The nanobody covered a patch of beta strands and neighbouring loops on a Burkholderiaceae protein containing a transcriptional coactivator p15 (PC4) C-terminal domain. This surface mixed greasy side chains with polar and charged groups and exposed backbone. All structures and binding changes described here were predicted by computation, and none was observed in an experiment.

Target sequence: MTAKKIAHQGKAQAGRNDTANSSSDTEYLVRFLDAVKNASERLRVDLKTYRGNTYIDIRVWYVDAAGQYHPSSKGVMLKPTLAPELLRGIALAAQSFDPKGAA

Starting nanobody: QVQLVESGGGLVQAEGSLRLSCLVSGDVGIILILGWYRQAPGKQREFVARIIGKDRIEYADSVRGRFTISKDNSKKTLYLQMGSLQPEDTAVYYCRLISEKDYWGQGTQVTVSS

Predicted structure:
């Protein structure tokens, strides 16, 4: 079995004037969502590590006067093992706004 | 009890090729990221390449087009095919596995002679 070459796109991630936590305790690894919440805030979903443990971070980020985004206190860090249950909950909630799918 | 064991490093002449392997053993749970990092003497460890989730691949600019990351889930092995090697690629190469926890291998030395 030959290893499959995956030369998919390289993606310039994070670094859109972001101020990631530069502490040795925290590393933001991957951004999965970066949605506009309002003129000064973004809703982000990131994978991050903190003291050797991995979390999915769902959080509001705010922009400063210099145009750099910082994480706010509005958010949650969850263990990755909770992601399937959260997705199920979100899917069920979203379904309740679709009259054709509702019983 | 998770172990990451790198192999395939060594001495190679400039413009040569090497393939690194990283064997993953133990109960890692859900794997979120598999990747390669490197550290040259006197420098900070730097990102080289990674696979995020099922099939999202990212490369550092310095290696894009020369290195190819891949995995074989049946063998629990991550690969880094390194081509067009230059002396500045000389470093200890580390495998990294990110699941619920953040795991590192012990590294394998790659030395590229001019």
């Amino acid at each position: 079995m030959t290893a499959k070459k995956i030369a998919h796109q390289g993606k310039a991630q994070a670094g859109r004037n972001d101020t990631a936590n530069s502490s040795s305790d925290t590393e933001y690894l991957v951004r999965f969502l970066d949605a506009v919440k309002n003129a000064s805030e973004r809703l982000r979903v990131d994978l991050k590590t903190y003291r050797g443990n991995t979390y999915i971070d769902i959080r509001v980020w705010y922009v400063d006067a210099a145009g750099q985004y910082h994480p706010s206190s509005k958010g949650v860090m969850l263990k990755p093992t909770l992601a399937p249950e959260l997705l199920r909950g979100i899917a069920l909630a979203a379904q309740s706004f679709d009259p054709k799918g509702a019983a | 009890q998770v172990q990451l064991v790198e192999s395939g490093g060594g001495l190679v002449q400039a413009e040569g090729s090497l393939r690194l392997s990283c064997l993953v053993s133990g109960d890692v749970g859900i794997i979120l990221i598999l990747g390669w990092y490197r550290q040259a003497p006197g420098k900070q460890r730097e990102f080289v390449a990674r696979i995020i989730g099922k099939d999202r691949i990212e490369y550092a600019d310095s290696v894009r087009g020369r290195f190819t990351i891949s995995k074989d889930n049946s063998k629990k092995t991550l690969y880094l095919q390194m081509g067009s090697l230059q002396p500045e690629d000389t470093a200890v190469y580390y495998c990294r596995l990110i699941s619920e926890k953040d795991y590192w291998g012990q590294g394998t030395q790659v030395t590229v002679s001019s």

Residues are numbered sequentially along each chain, without an antibody numbering scheme. Each variant was made from the best design so far and compared with it.

The R50L variant had lower predicted affinity than the starting design. The binder's R50, in CDR2, had donated a hydrogen bond to the backbone of target L29, and with leucine the model could not place the binder reliably. A leucine side chain has no donor, which probably explained the loss.

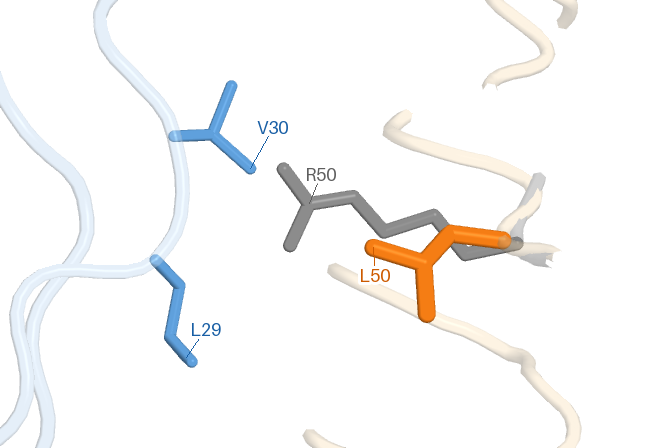
R50L overlaid on the earlier pose near target L29 and V30, with the old side chain gray, the new one orange and target residues blue. Throughout, dashed lines are the polar contacts of just the one model drawn; only those that persist from model to model count as bonds in the text.

D102V, in CDR3, brought no real change in predicted affinity and was not kept. The binder shifted, and valine still lay against target T49 and kept the backbone hydrogen bond to G52, though it no longer packed on that glycine. The aspartate's negative charge was apparently dispensable.

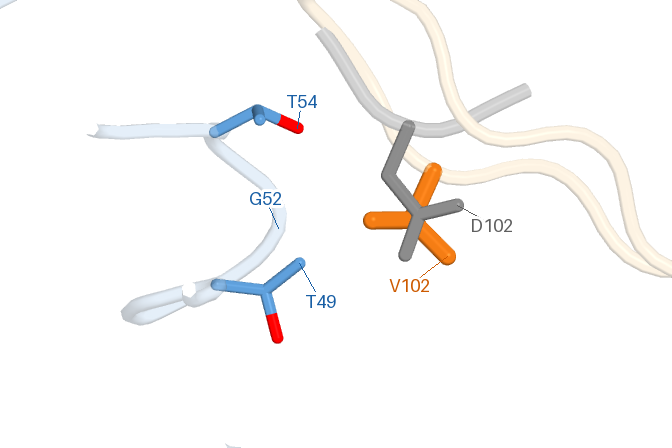
D102V with target T49, G52 and T54.

Upon L32M, in CDR1, the complex was predicted to form about as readily, so leucine stayed. Despite a shift in pose, methionine rested on target L47 and P80 as leucine had. One greasy side chain seemed to stand in for the other without adding anything.

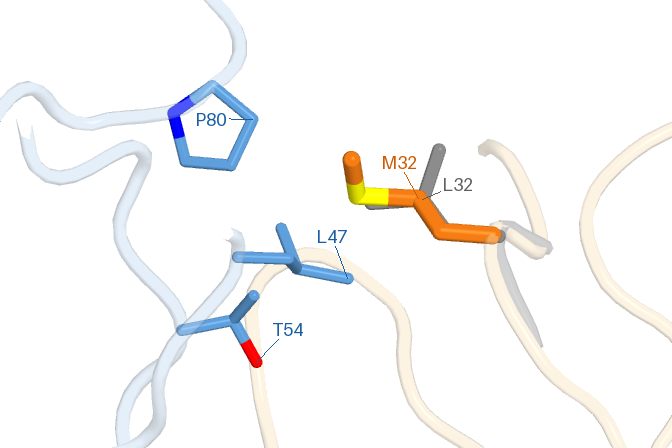
L32M with target L47, T54 and P80, the old binder overlaid on the new pose.

Next to the starting design, the R96W variant was predicted to bind worse. The binder's R96, in CDR3, had formed a salt bridge with target E27, and the variant had no dependable pose. Tryptophan is bulky and uncharged, a poor partner for a carboxylate.

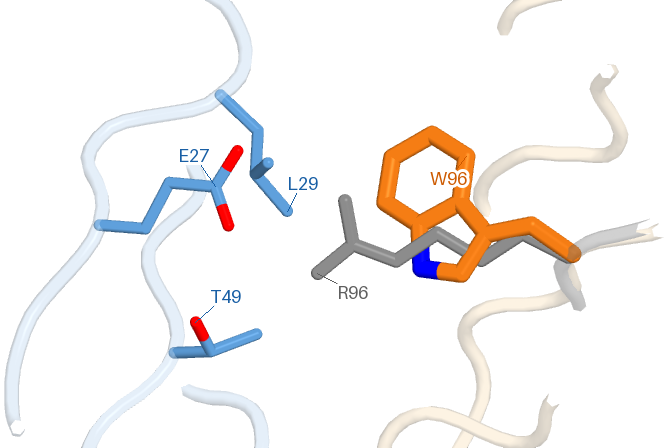
R96W overlaid on the earlier pose near target E27, L29 and T49.

Introducing I98V into CDR3 left predicted affinity about the same, and isoleucine was retained. The pose moved, but valine packed against the same target residues, L29 and T54. This contact apparently tolerated the loss of one carbon.

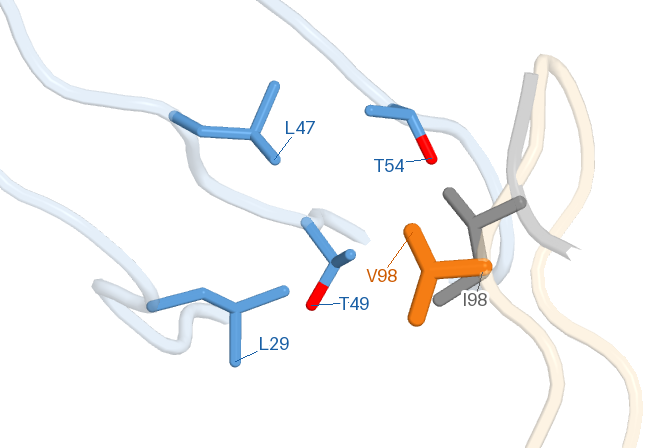
I98V with target L29, L47, T49 and T54.

The L32Y variant had higher predicted affinity and became the best design so far. In an adjusted pose, tyrosine kept leucine's contacts with target L47 and P80 and also reached T54. Its broad ring and polar tip may have suited a spot where greasy residues bordered a threonine.

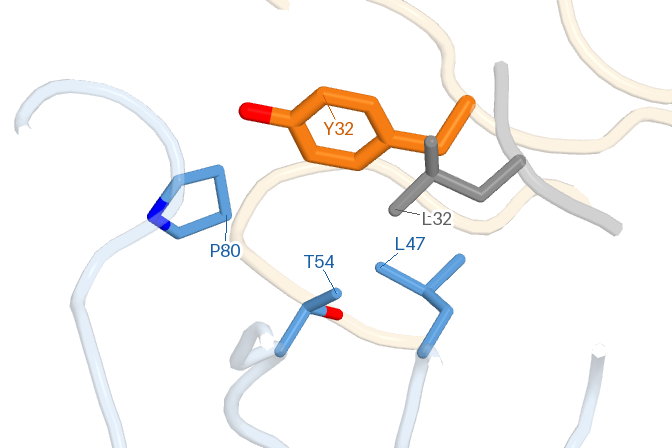
L32Y with target L47, T54 and P80.

I52V + I98W brought a steep decline in predicted affinity. The binder's I52, in CDR2, had rested on target V30, and its I98 on L29 and T54, but the variant could not be placed with confidence. Tryptophan may have crowded the site, or valine may have left a gap. The pairing left the cause open.

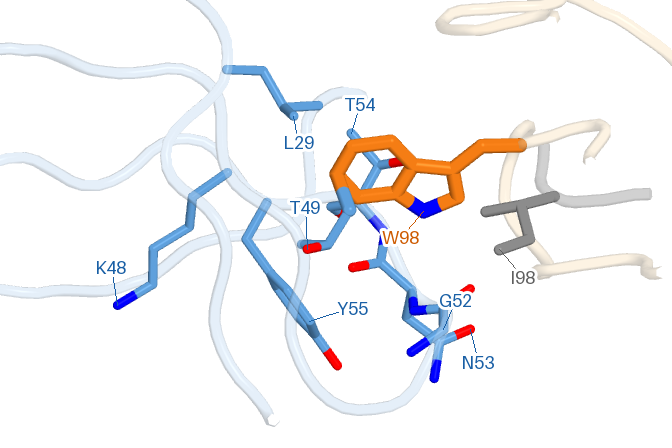
I98W with target L29, T49, T54 and their neighbours.

Upon D102R, the complex was predicted to form more readily, and the swap was carried forward. In the L32Y design, the binder's D102 had sat close to target E27, setting two negative charges together. As the pose shifted, arginine made a salt bridge with E27 and a hydrogen bond to T49, while still packing on T49. The backbone bond to target G52 was lost. Since neutral valine had not helped earlier, the gain probably came from adding attraction more than from merely removing the acid.

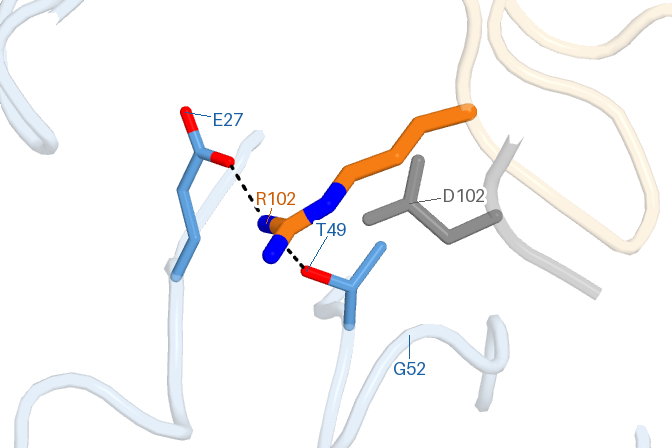
D102R with target E27, T49 and G52.

Next to the best design so far, the Y32F variant was predicted to bind far worse. Tyrosine had covered target L47, T54 and P80, whereas phenylalanine gave no trustworthy pose. Only the hydroxyl had been removed, suggesting that it mattered. The contacts did not show why, especially as leucine and methionine had been tolerated in the starting design.

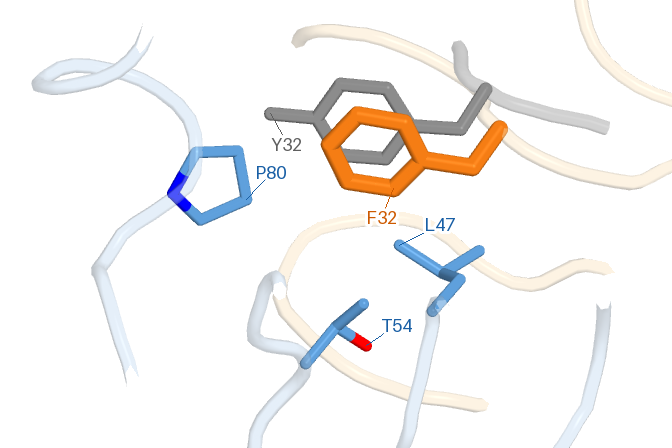
Y32F with target L47, T54 and P80.

Introducing R50W sharply decreased predicted affinity. The arginine that had bonded to the backbone of target L29 was gone, and the binder's placement became uncertain. Tryptophan has a donor, but its rigid ring probably could not present it as the long, flexible arginine had.

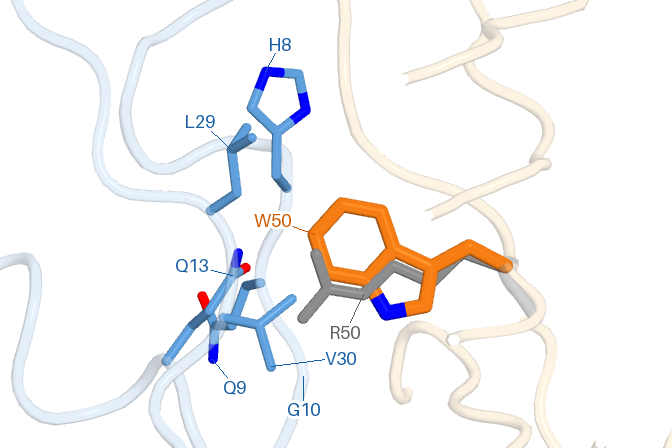
R50W overlaid on the earlier pose near target H8, Q9, L29 and V30.

The R96L variant had much lower predicted affinity. Leucine could not replace the salt bridge to target E27, and no reliable pose emerged. Because this smaller side chain also lost ground, missing charge was a likelier explanation than bulk alone.

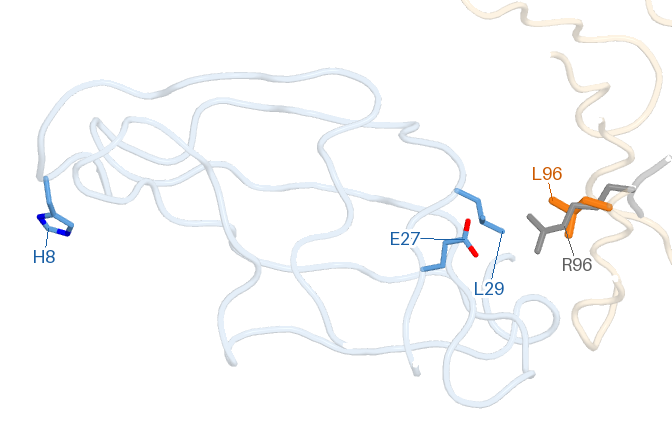
R96L with target H8, E27 and L29.

I52E caused a large drop in predicted affinity. Isoleucine had packed on target V30, and with glutamate the model settled on no clear arrangement. Pressing a charge against a greasy side chain costs it favorable contact with water, which may have been the problem.

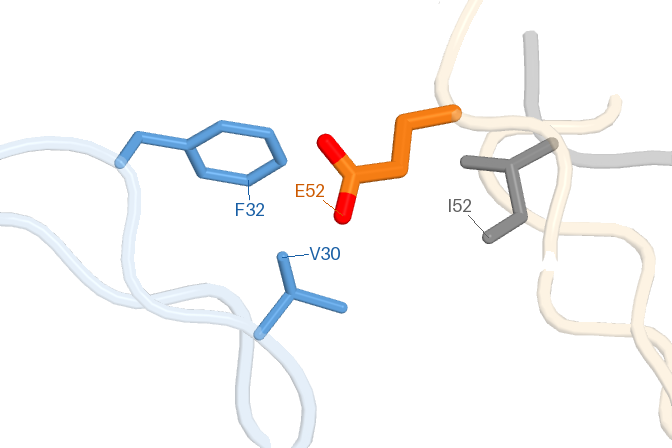
I52E with target V30 and F32.

Upon R56N, in CDR2, the complex was predicted to form far less readily. The binder's R56 had only grazed target V30, R31 and F32. Asparagine made no lasting contact, and the pose shifted. Such light contacts did not account for so large a loss.

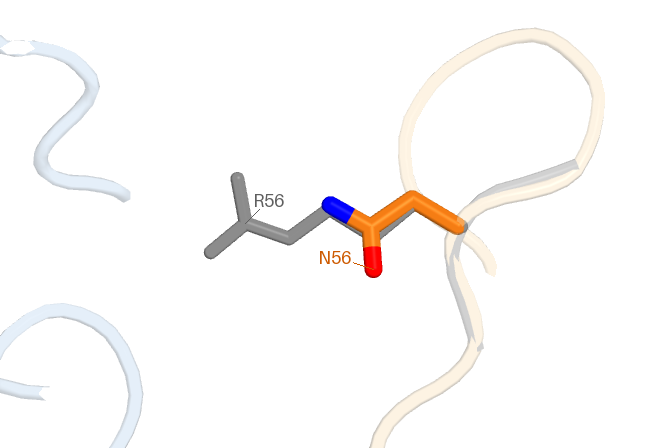
R56N with the old binder overlaid on the new pose and no target residue close enough to draw.

Against the best design so far, Y32N + R50S was predicted to bind far worse. The variant gave up both the ring on target L47, T54 and P80 and the arginine bonded to L29, and its pose was unresolved. Both replacements were probably too short to do the same work, though their effects could not be separated.

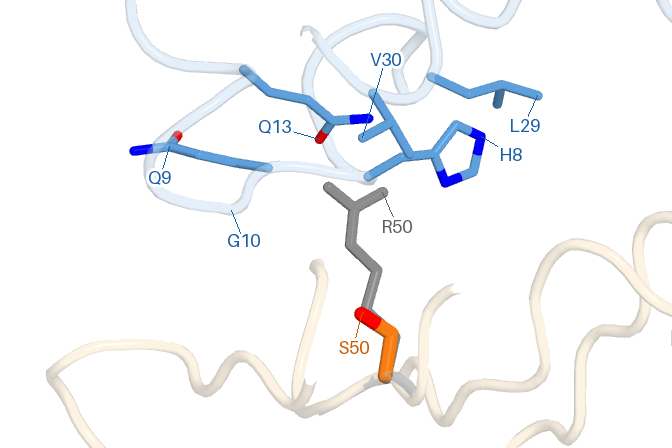
R50S overlaid on the earlier pose near target H8, Q9, L29 and V30.

Introducing Y32R greatly decreased predicted affinity. Tyrosine's packing on target L47, T54 and P80 gave way to an uncertain pose. Arginine offered length and hydrogen bond donors, but its charge probably suited this largely greasy spot poorly.

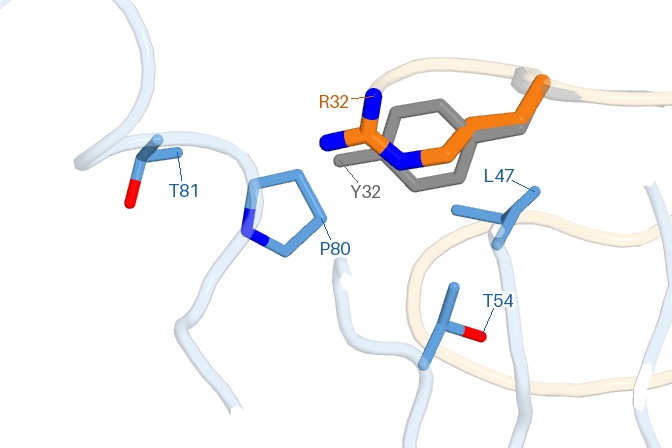
Y32R overlaid on the earlier pose near target L47, T54, P80 and T81.

The CDR3 variant S99A + K101R had higher predicted affinity, and both swaps were kept. Alanine preserved serine's hydrogen bond to target T54, which used the binder's backbone. Lysine had bonded to target N53, while arginine only brushed G52, N53 and T54. In the shifted pose, however, the binder's R102 regained the backbone bond to target G52. The loop may have seated better, but neither swap could be credited alone.

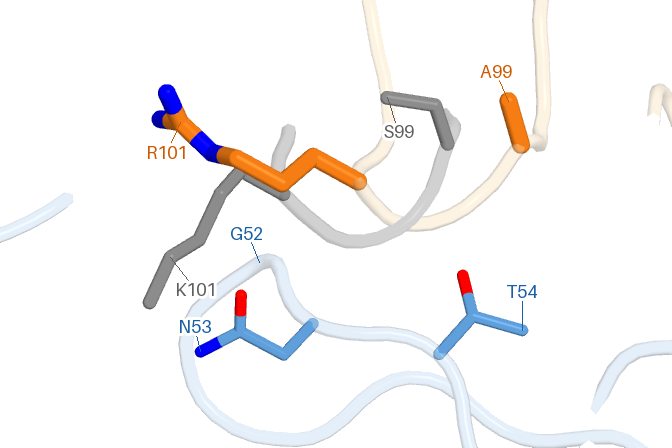
S99A + K101R with target G52, N53 and T54.

K54E, in CDR2, improved predicted affinity and gave a new best design so far. Neither lysine nor glutamate touched the target consistently. The pose shifted, and the binder's R101 gained a hydrogen bond to target N53. The benefit seemed indirect, perhaps arising from overall charge or loop positioning.

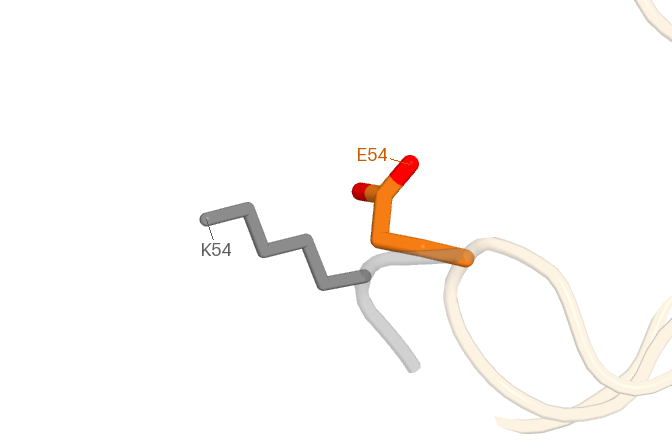
K54E, with no target residue close enough to draw.

Upon I33E, in CDR1, the complex was predicted to form much less readily. Isoleucine had nestled against target L29 and L47, but glutamate held no stable contact. The binder moved, and its R101 lost the bond to target N53. The two leucines probably needed a hydrophobic partner.

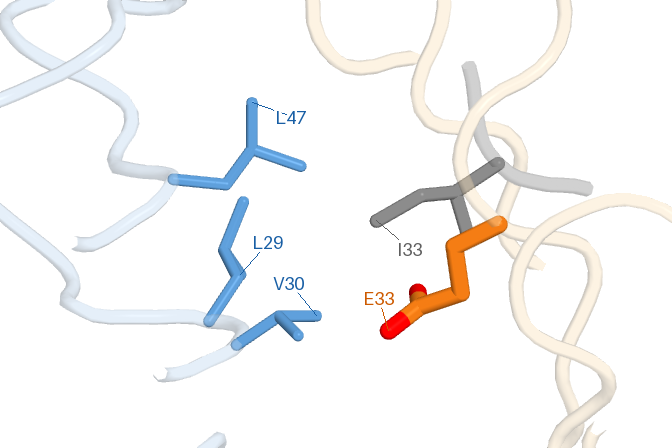
I33E with target L29, V30 and L47.

Next to the best design so far, the R96Y variant was predicted to bind far worse. By then, the binder's R96 formed salt bridges with both target D18 and E27, and tyrosine kept no regular contact. As the pose shifted, the bonds from binder R101 to target N53 and from binder R102 to target G52 also disappeared. As with tryptophan and leucine, losing the positive charge seemed to unsettle the wider interface.

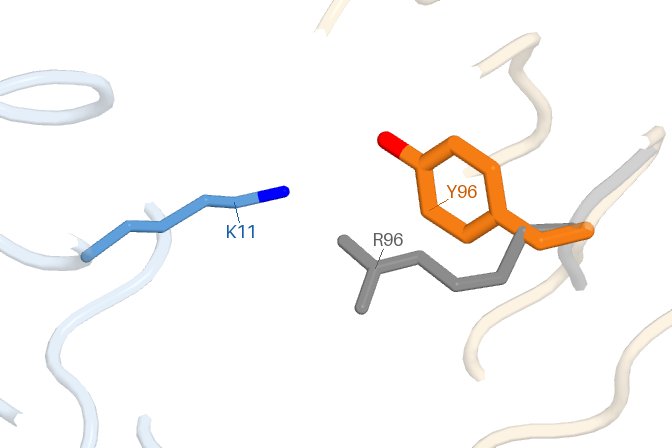
R96Y with target K11, the old binder overlaid on the new pose.

The best design overall carried L32Y + K54E + S99A + K101R + D102R. It was predicted to bind far better than the starting nanobody, with moderate confidence in its modelled interface.

Final nanobody: QVQLVESGGGLVQAEGSLRLSCLVSGDVGIIYILGWYRQAPGKQREFVARIIGEDRIEYADSVRGRFTISKDNSKKTLYLQMGSLQPEDTAVYYCRLIAERRYWGQGTQVTVSS

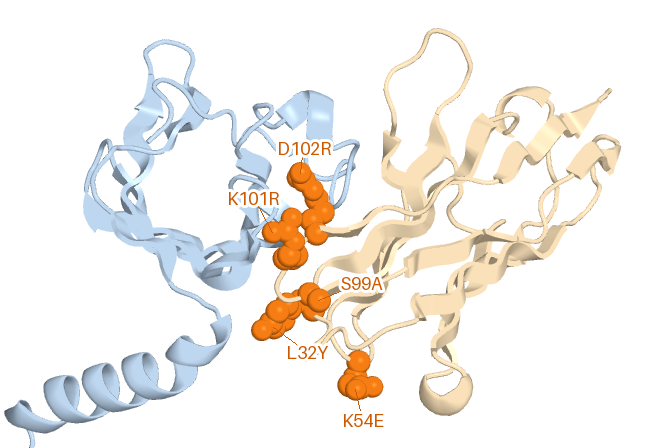
The final complex, with the target pale blue, the binder pale orange and side chains that differ from the start as orange spheres.

For this target, the predictions favored hydrophobic packing supported by well-placed arginines. On the binder, the packing came from Y32 against target L47, T54 and P80, I33 against L29 and L47, I52 against V30, and I98 against L29 and T54, where valine also served. The binder's framework F47 packed on target R16 but was never varied. Arginine was preferred at binder position 96 for target D18 and E27, at 102 for E27, and at 50 for the backbone of L29. Binder residues 99 to 102 held target G52, N53 and T54, largely through backbone hydrogen bonds. For less clear reasons, the predictions also favored R56, E54 and the pair A99 and R101 on the binder.

They argued against putting a charge at binder positions 32, 33 or 52, removing the hydroxyl of Y32, or trading R50, R56 or R96 for the uncharged side chains tried. Where the binder faced target E27, they favored a long, positively charged side chain over an acid or a hydrophobe.